Biochemist: The target is a TetR family transcriptional regulator from Pseudomonadota, and the binder is a small designed protein.
Target sequence: MEISDLLRHRIIKSRMAQRTEKADEAATDLWAQMAVQIISIVGEDGFNSLYARSVFLTQSAFPWLVAGLVSAQNDRQFLELKTSLEGQTPAEASAANSLLLITFTDILAALIGEQLTTNVLRSAWDIDAAGSLGEELINV
Starting binder: SDYRFFRIKRLLQDYRNGKINKKEALKKLDEYEEYLLSKIKDPDERELVTKVFSSMAKVIERIAEENQ

The predicted pose of the binder on its target:
Amino acid sequence: MEISDLLRHRIIKSRMAQRTEKADEAATDLWAQMAVQIISIVGEDGFNSLYARSVFLTQSAFPWLVAGLVSAQNDRQFLELKTSLEGQTPAEASAANSLLLITFTDILAALIGEQLTTNVLRSAWDIDAAGSLGEELINV
Amino acid sequence: SDYRFFRIKRLLQDYRNGKINKKEALKKLDEYEEYLLSKIKDPDERELVTKVFSSMAKVIERIAEENQ
């Protein structure tokens, strides 16, 4: 109950719902934006460890999902994810990436805290609309 | 209760702002890792924590090199 109502989870689901028809492109955009900020905190190796674990866990529900290493020096970031999502219906791809993002950020929140994790997503995805989701979550 | 979870945010802020030096930052990072590992028994989860914290230590080292 309480985990399914997390603001972070609602943000993720909302962002995927905005671009359901192009779920593969939405996924690579969201991951690339988020990765920049998370790598600045945990490093590239830390990001890839979290990502690989998250893909592994998500494969229980979506066995076709493929993991790849992410490198700032590689201009093909998240290509393996995009390719695996392209092979699915838009609805299936959107559901898989939503779960992957939720799984990744659940693990990250356990390591660095819920508030920092949520603020990273808001910053990376430019979600600073104070009205509907924001003000009571300004605690550090 | 939340002090230990907030230490990573404060640690990075304090280090970037010069309030603590590299040795102090790395020591605090190690203390938090030990705290997390004291609560985790699953070997796969413990390995993940170790890998991520090793990577965070490298981030701290890179910040120090950039400031020289």
Structures here are modelled, and whether a mutation strengthens, weakens or preserves binding was also judged by computation, not at the bench. First round: what happens to binding if we go with I40->T, in a loop of the binder?

Structural biologist: Nothing much; predicted binding is roughly unchanged, so the starting design stays the current lead. Binder I40 has no lasting contact with the target, and neither does T40. Trading a greasy side chain for a smaller polar one probably matters little where the target is out of reach.

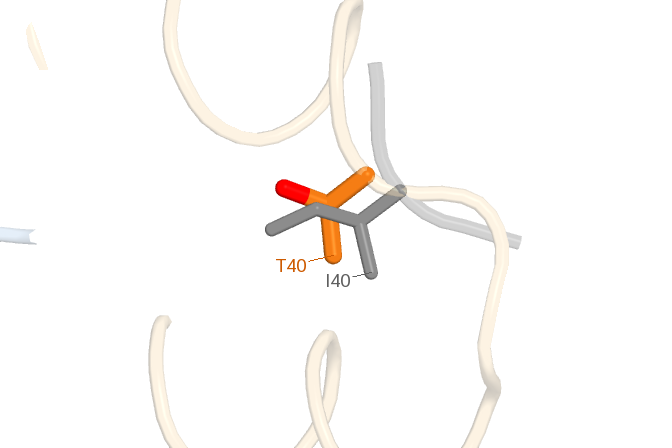
Close-up of binder I40->T, with the old side chain in gray and the new one in orange; no target residue, which would be blue, is close enough to be drawn. These views use one predicted model apiece and draw its polar contacts as dashes; the text counts only contacts that most of the models share.

Biochemist: Should I expect R7->N/E45->D/K51->E to boost binding? Position 7 is in a loop; 45 and 51 are on helix 3.

Structural biologist: Yes, a boost is predicted, and this triple mutant becomes the current lead. Binder E45 only grazes target R53, whereas D45 forms a salt bridge with it. K51 rests against target S49, and E51 hydrogen-bonds to it. N7 makes slight contact with target L116, and the backbone of binder D44 now hydrogen-bonds to R53. An acidic side chain suits a neighbour like arginine, which may help, but the three mutations came together and none can claim the gain.

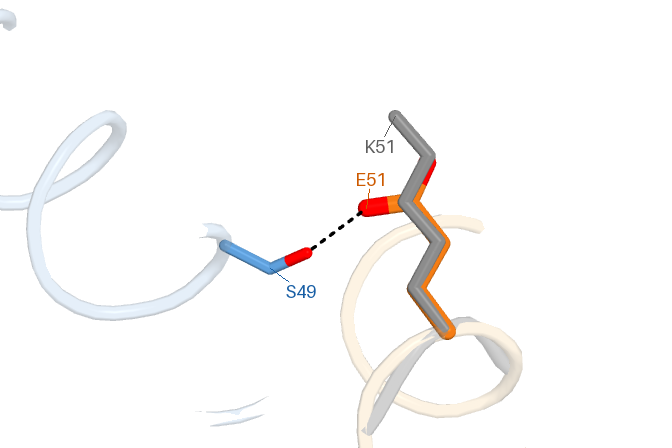
Close-up of binder K51->E beside target S49.

Biochemist: I'd be thankful to know whether the Y3->F/I8->F/K9->F variant loses or gains affinity relative to the current lead. Y3 is in a loop, the other two on helix 1.

Structural biologist: It is predicted to lose affinity, so it is dropped. F8 still packs against target I41 and I112, and F9 still lies on L116, as I8 and K9 did. Residue 3 has no lasting contact either way. What disappears is the hydrogen bond from the binder's D44 backbone to target R53. Perhaps the bulkier aromatic rings fit less comfortably, though this round can't separate the three mutations.

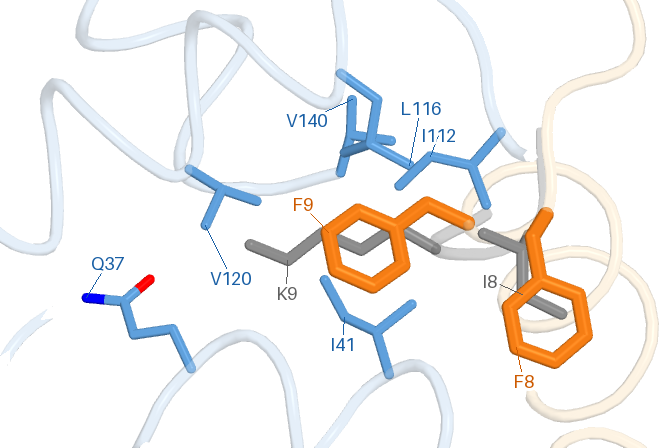
Close-up of binder I8->F and K9->F near target Q37, I41, I112, L116, V120 and V140.

Biochemist: Is R62->E, towards the end of helix 3, harmful or helpful to the complex with the target?

Structural biologist: Neither; it is predicted to be roughly neutral, and the lead keeps R62. That arginine only brushes target S40, and E62 has no lasting contact. Reversing the charge probably costs little because so little rests on this residue.

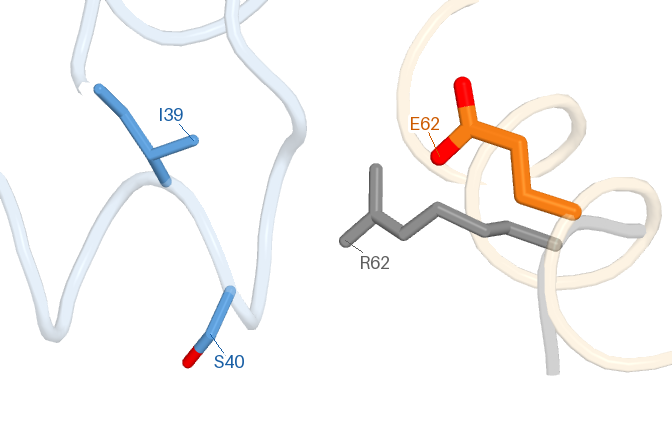
Close-up of binder R62->E near target I39 and S40.

Biochemist: Would I8->L/Y32->A/E51->D, on helices 1, 2 and 3 in turn, leave the binder binding the target any differently from the current lead?

Structural biologist: Yes, more weakly, by prediction, so the lead stands. L8 keeps the packing on target I41 and I112. But Y32's side chain hydrogen-bonds to the backbone of target L111, and A32 has no lasting contact. D51 merely skims S49, where E51 hydrogen-bonds to it, and the D44 backbone bond to R53 goes too. Alanine has no polar group to replace tyrosine's hydroxyl, a likely part of the loss, but the mutations aren't separated.

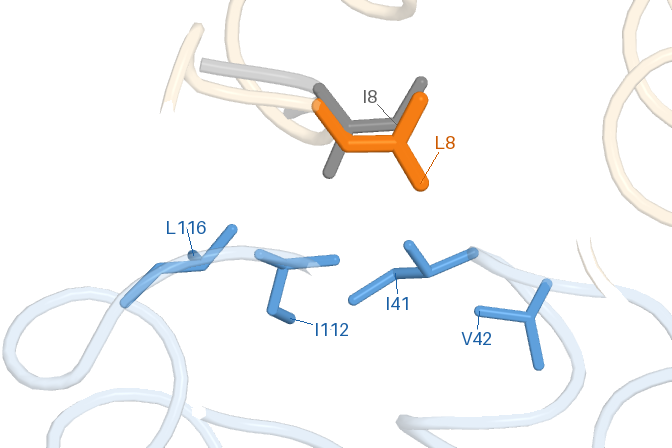
Close-up of binder I8->L near target I41, V42, I112 and L116.

Biochemist: What happens to binding if we go with Y15->V on helix 1?

Structural biologist: It improves, according to the predictions, and V15 joins the current lead. Yet neither Y15 nor V15 has a lasting contact with the target, so the contacts don't explain the gain. An effect within the binder itself is possible, but nothing here shows one.

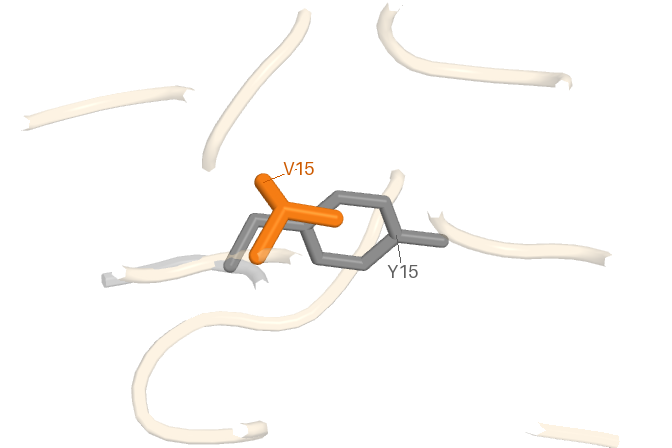
Close-up of binder Y15->V, with no target residue close enough to be drawn.

Biochemist: Should I expect S55->N, on helix 3, to boost binding?

Structural biologist: No, expect no real change; the lead keeps S55. The serine's side chain hydrogen-bonds to the backbone of target V42 and G46 and lies against target D45. N55 rests on D45 and G46 without those hydrogen bonds, and binder K58 loses its salt bridge with target D45. Against that, K9 now packs on I41 and E51 on S49. Asparagine is still small and polar, which may be why the site tolerates it.

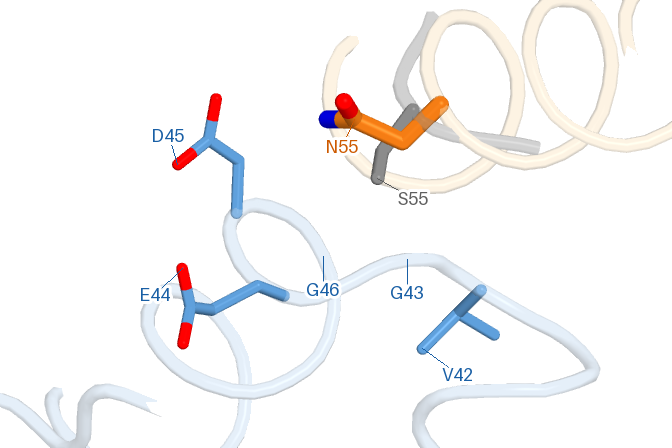
Close-up of binder S55->N near target V42, G43, E44, D45 and G46.

Biochemist: And does S55->V, at the same position, lose or gain affinity relative to the current lead?

Structural biologist: It loses affinity, and the predicted drop is large. The variant is rejected. The model no longer settles on a trustworthy placement against the target, so there are no new contacts to read. Valine is close to serine in size but can't hydrogen-bond through its side chain, so the likely problem is a greasy group in a polar spot beside target D45.

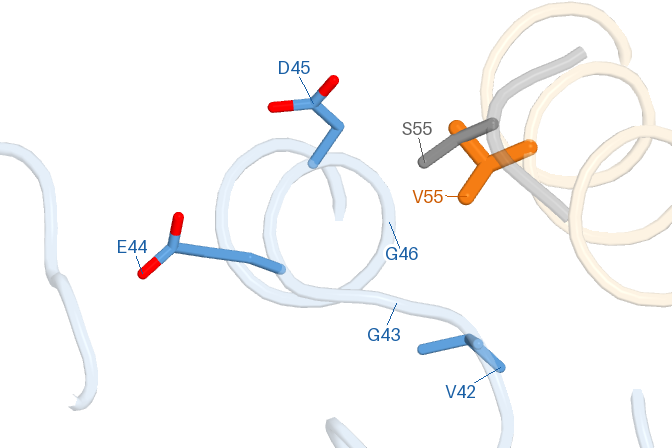
Close-up of binder S55->V near target V42, G43, E44, D45 and G46.

Biochemist: Is L36->Y/D44->Q/S55->H harmful or helpful to the complex? L36 is on helix 2, the others on helix 3.

Structural biologist: Harmful, and severely so by prediction; the lead is unchanged. Y36 packs on target A110 as well as L111, which L36 already covers, and Q44 touches R53 as lightly as D44 does. H55 lies against D45 and G46 but lacks serine's hydrogen bonds, and the K58 salt bridge with target D45 is gone. Histidine's extra bulk at 55 may contribute, though the blame can't be assigned among three mutations.

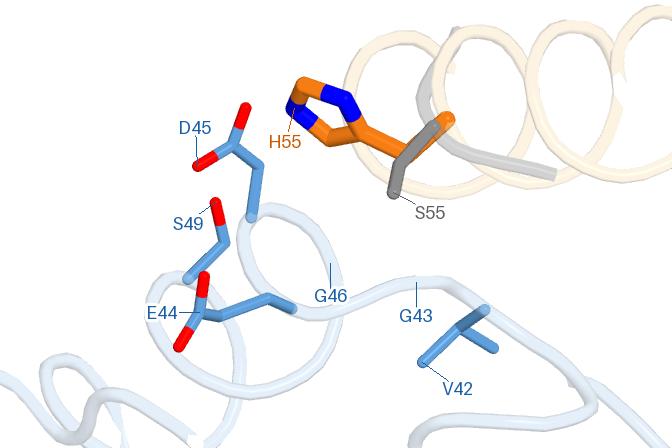
Close-up of binder S55->H near target V42, G43, E44, D45, G46 and S49.

Biochemist: Would Y32->L/L48->I/S55->N leave the binder binding any differently from the current lead?

Structural biologist: Yes, far more weakly, the predictions say, and it isn't carried forward. L32 only grazes target L111 and loses the tyrosine's hydrogen bond. L48 packs on S49, L50 and R53, while I48 keeps only R53. N55 behaves as it did alone, where it was about neutral, so suspicion falls on the other two, singly or together. Leucine at 32 can't hydrogen-bond through its side chain, which may be part of it.

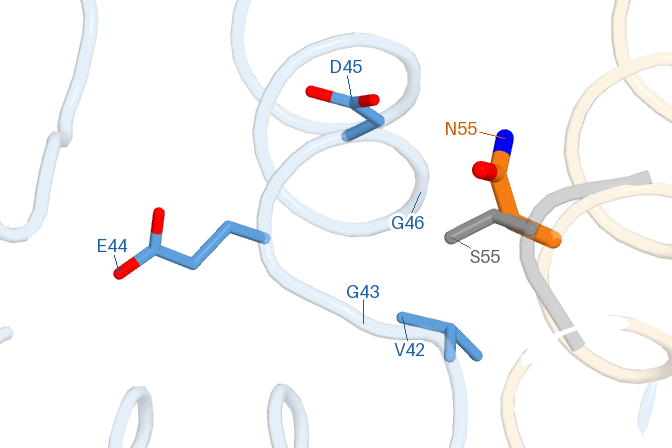
Close-up of binder S55->N, from the variant with Y32->L and L48->I, near target V42, G43, E44, D45 and G46.

Biochemist: What happens to binding with D42->W/L48->V/F53->W? D42 is in a loop, the others on helix 3.

Structural biologist: Binding is predicted to get weaker, so the lead holds. W53 packs on target L111, which F53 only brushes, and binder D44 gains a salt bridge with R53. But W42 loses D42's light touch on R53, V48 keeps only R53 of leucine's three partners, and Y32 loses its hydrogen bond to L111. Valine is shorter than leucine, which may explain the thinner packing at 48; the overall drop belongs to the set.

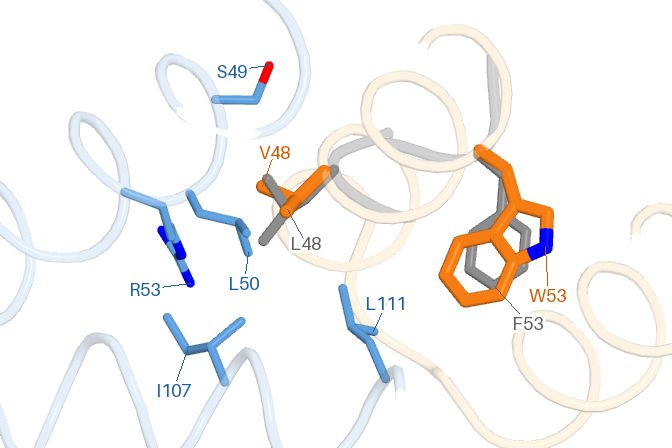
Close-up of binder L48->V and F53->W near target S49, L50, R53, I107 and L111.

Biochemist: Y3->F was part of an earlier trio. Should I expect it to boost binding by itself?

Structural biologist: No, expect no change; the prediction is about level, and Y3 stays. Neither side chain has a lasting contact with the target, so losing the hydroxyl probably costs nothing there. That points to I8->F, K9->F or both for the earlier decline.

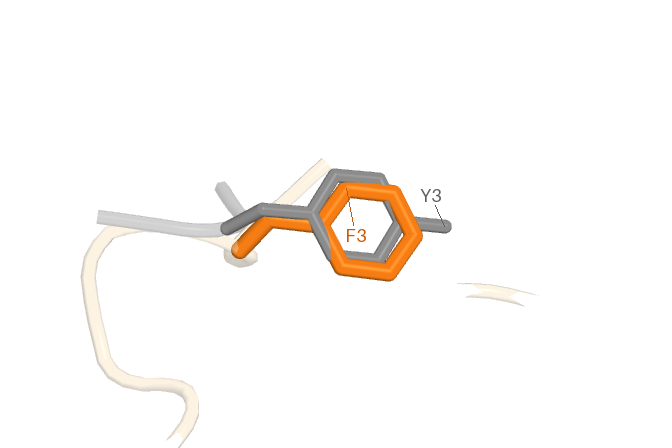
Close-up of binder Y3->F, with no target residue close enough to be drawn.

Biochemist: Does the G18->E/K22->E/D45->E variant lose or gain affinity relative to the current lead? G18 is in a loop, K22 on helix 2 and D45 on helix 3.

Structural biologist: Neither, as far as the predictions can tell, so the lead remains. Positions 18 and 22 have no lasting target contact before or after. E45 only brushes target R53, where D45 forms a salt bridge. That bridge may therefore add little, although a small effect could be hidden among three mutations.

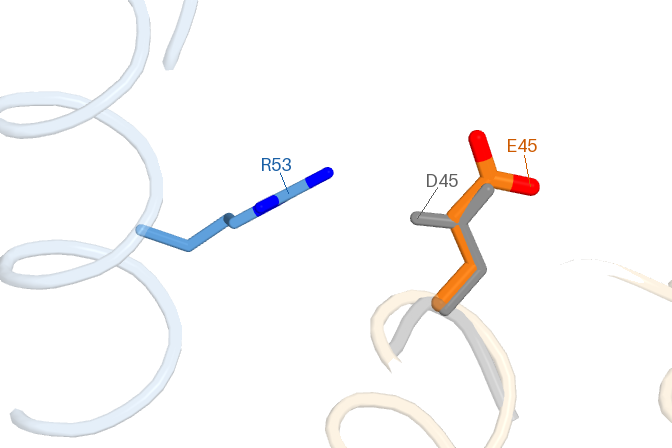
Close-up of binder D45->E beside target R53.

Biochemist: Is N7->Y/V49->T/S55->W harmful or helpful? N7 is in a loop, the others on helix 3.

Structural biologist: Harmful, by prediction, and it goes no further. Y7 loses N7's faint contact with target L116 and V140, while T49 packs on L111, which V49 only touches. W55 lies on D45 and G46 without serine's hydrogen bonds, and K58's salt bridge with target D45 is lost. Binder I8 shifts from I41 towards L116, and L48 drops L50. Tryptophan is far larger than serine and may disturb its surroundings, but the round doesn't isolate it.

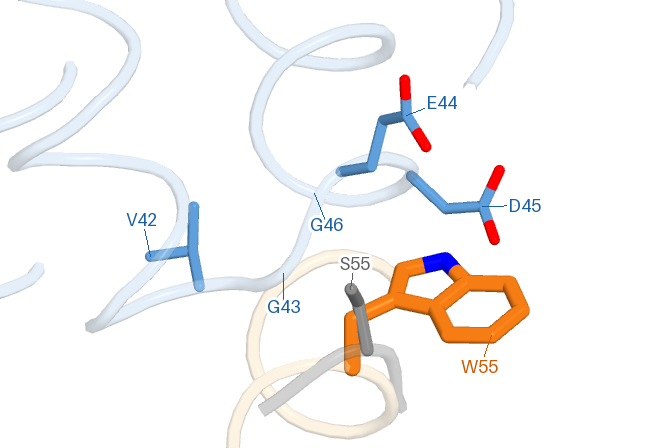
Close-up of binder S55->W near target V42, G43, E44, D45 and G46.

Biochemist: Would M56->E, on helix 3, leave the binder binding the target any differently?

Structural biologist: Yes, much more weakly, by prediction, so M56 stays. It packs on target V42. With E56 the model finds no dependable arrangement of the complex, so its contacts can't be compared. The likely reason is a negative charge placed where a greasy side chain meets a greasy neighbour.

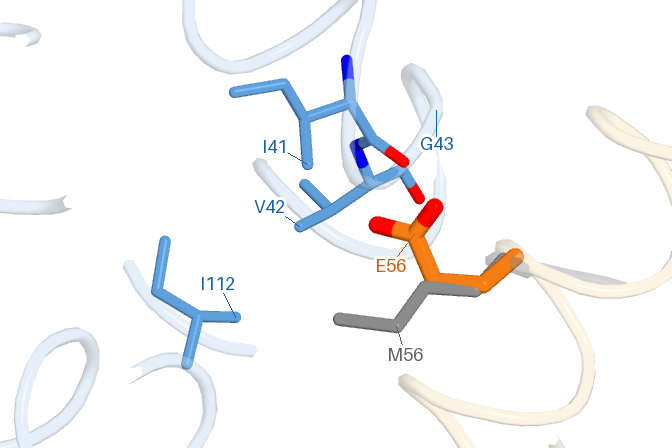
Close-up of binder M56->E, laid onto the earlier design's pose, near target I41, V42, G43 and I112.

Biochemist: What happens to binding if we go with D45->V, with no charge left on that side chain?

Structural biologist: Nothing much; predicted binding is about the same, and the lead keeps D45. V45 only grazes target R53, so the salt bridge is gone at no visible cost. As with E45, the bridge seems to be a minor contributor here.

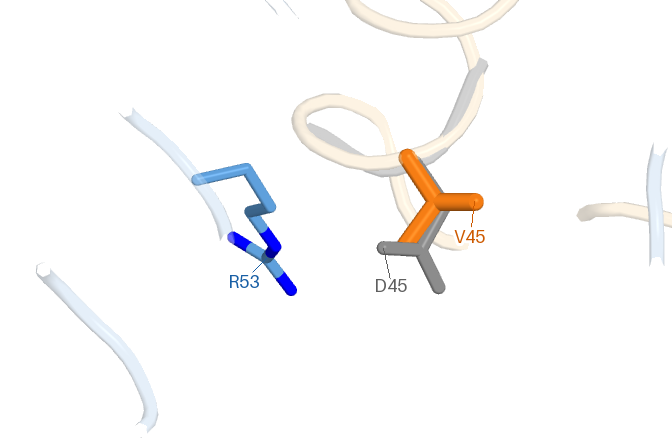
Close-up of binder D45->V beside target R53.

Biochemist: And should I expect N7->H, in the loop before helix 1, to boost binding?

Structural biologist: No, expect no change; the prediction is level and N7 is kept. H7 packs on target L116, where N7 makes only faint contact with L116 and V140. The added contact probably lies at the edge of the interface, where it counts for little.

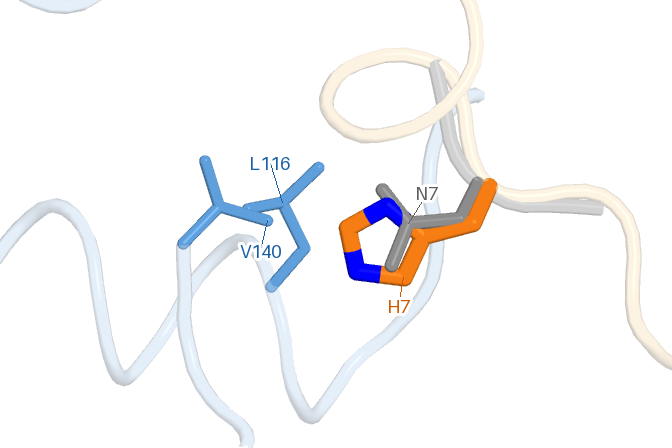
Close-up of binder N7->H near target L116 and V140.

Biochemist: So which design finishes as the best?

Structural biologist: The one carrying R7->N, Y15->V, E45->D and K51->E, predicted to bind far more strongly than the start.
Final binder: SDYRFFNIKRLLQDVRNGKINKKEALKKLDEYEEYLLSKIKDPDDRELVTEVFSSMAKVIERIAEENQ

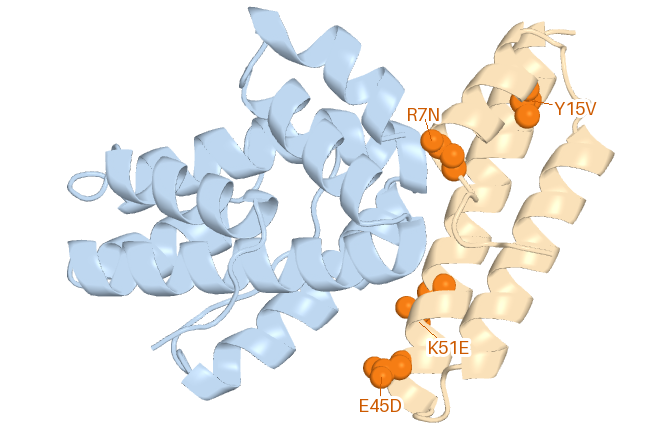
The whole final complex, target in pale blue and binder in pale orange, with the side chains that differ from the start as orange spheres.

Biochemist: What does this target want from a binder?

Structural biologist: The predictions favor a helix 3 that is greasy where it meets target V42, L50 and L111, and polar beside target D45. M56 and V52 supply the greasy part, and a charge at 56 is to be avoided. Position 55 wants something small and polar: serine or asparagine will do, valine won't, and histidine and tryptophan appeared only in weakened combinations. Leucine looks best at 48, since isoleucine and valine both lost packing, though always in company. E51 suits target S49, again without isolated proof.

On helix 2, keep Y32 for its hydrogen bond to the L111 backbone, and L36 for packing on L111; their replacements also failed only in groups. On helix 1, I8 and K9 cover I41, I112 and L116, and phenylalanine at both looks unwise. Positions 7 and 45 are more forgiving, and the salt bridge from D45 to R53 seems optional. V15 is worth keeping, though the contacts don't say why.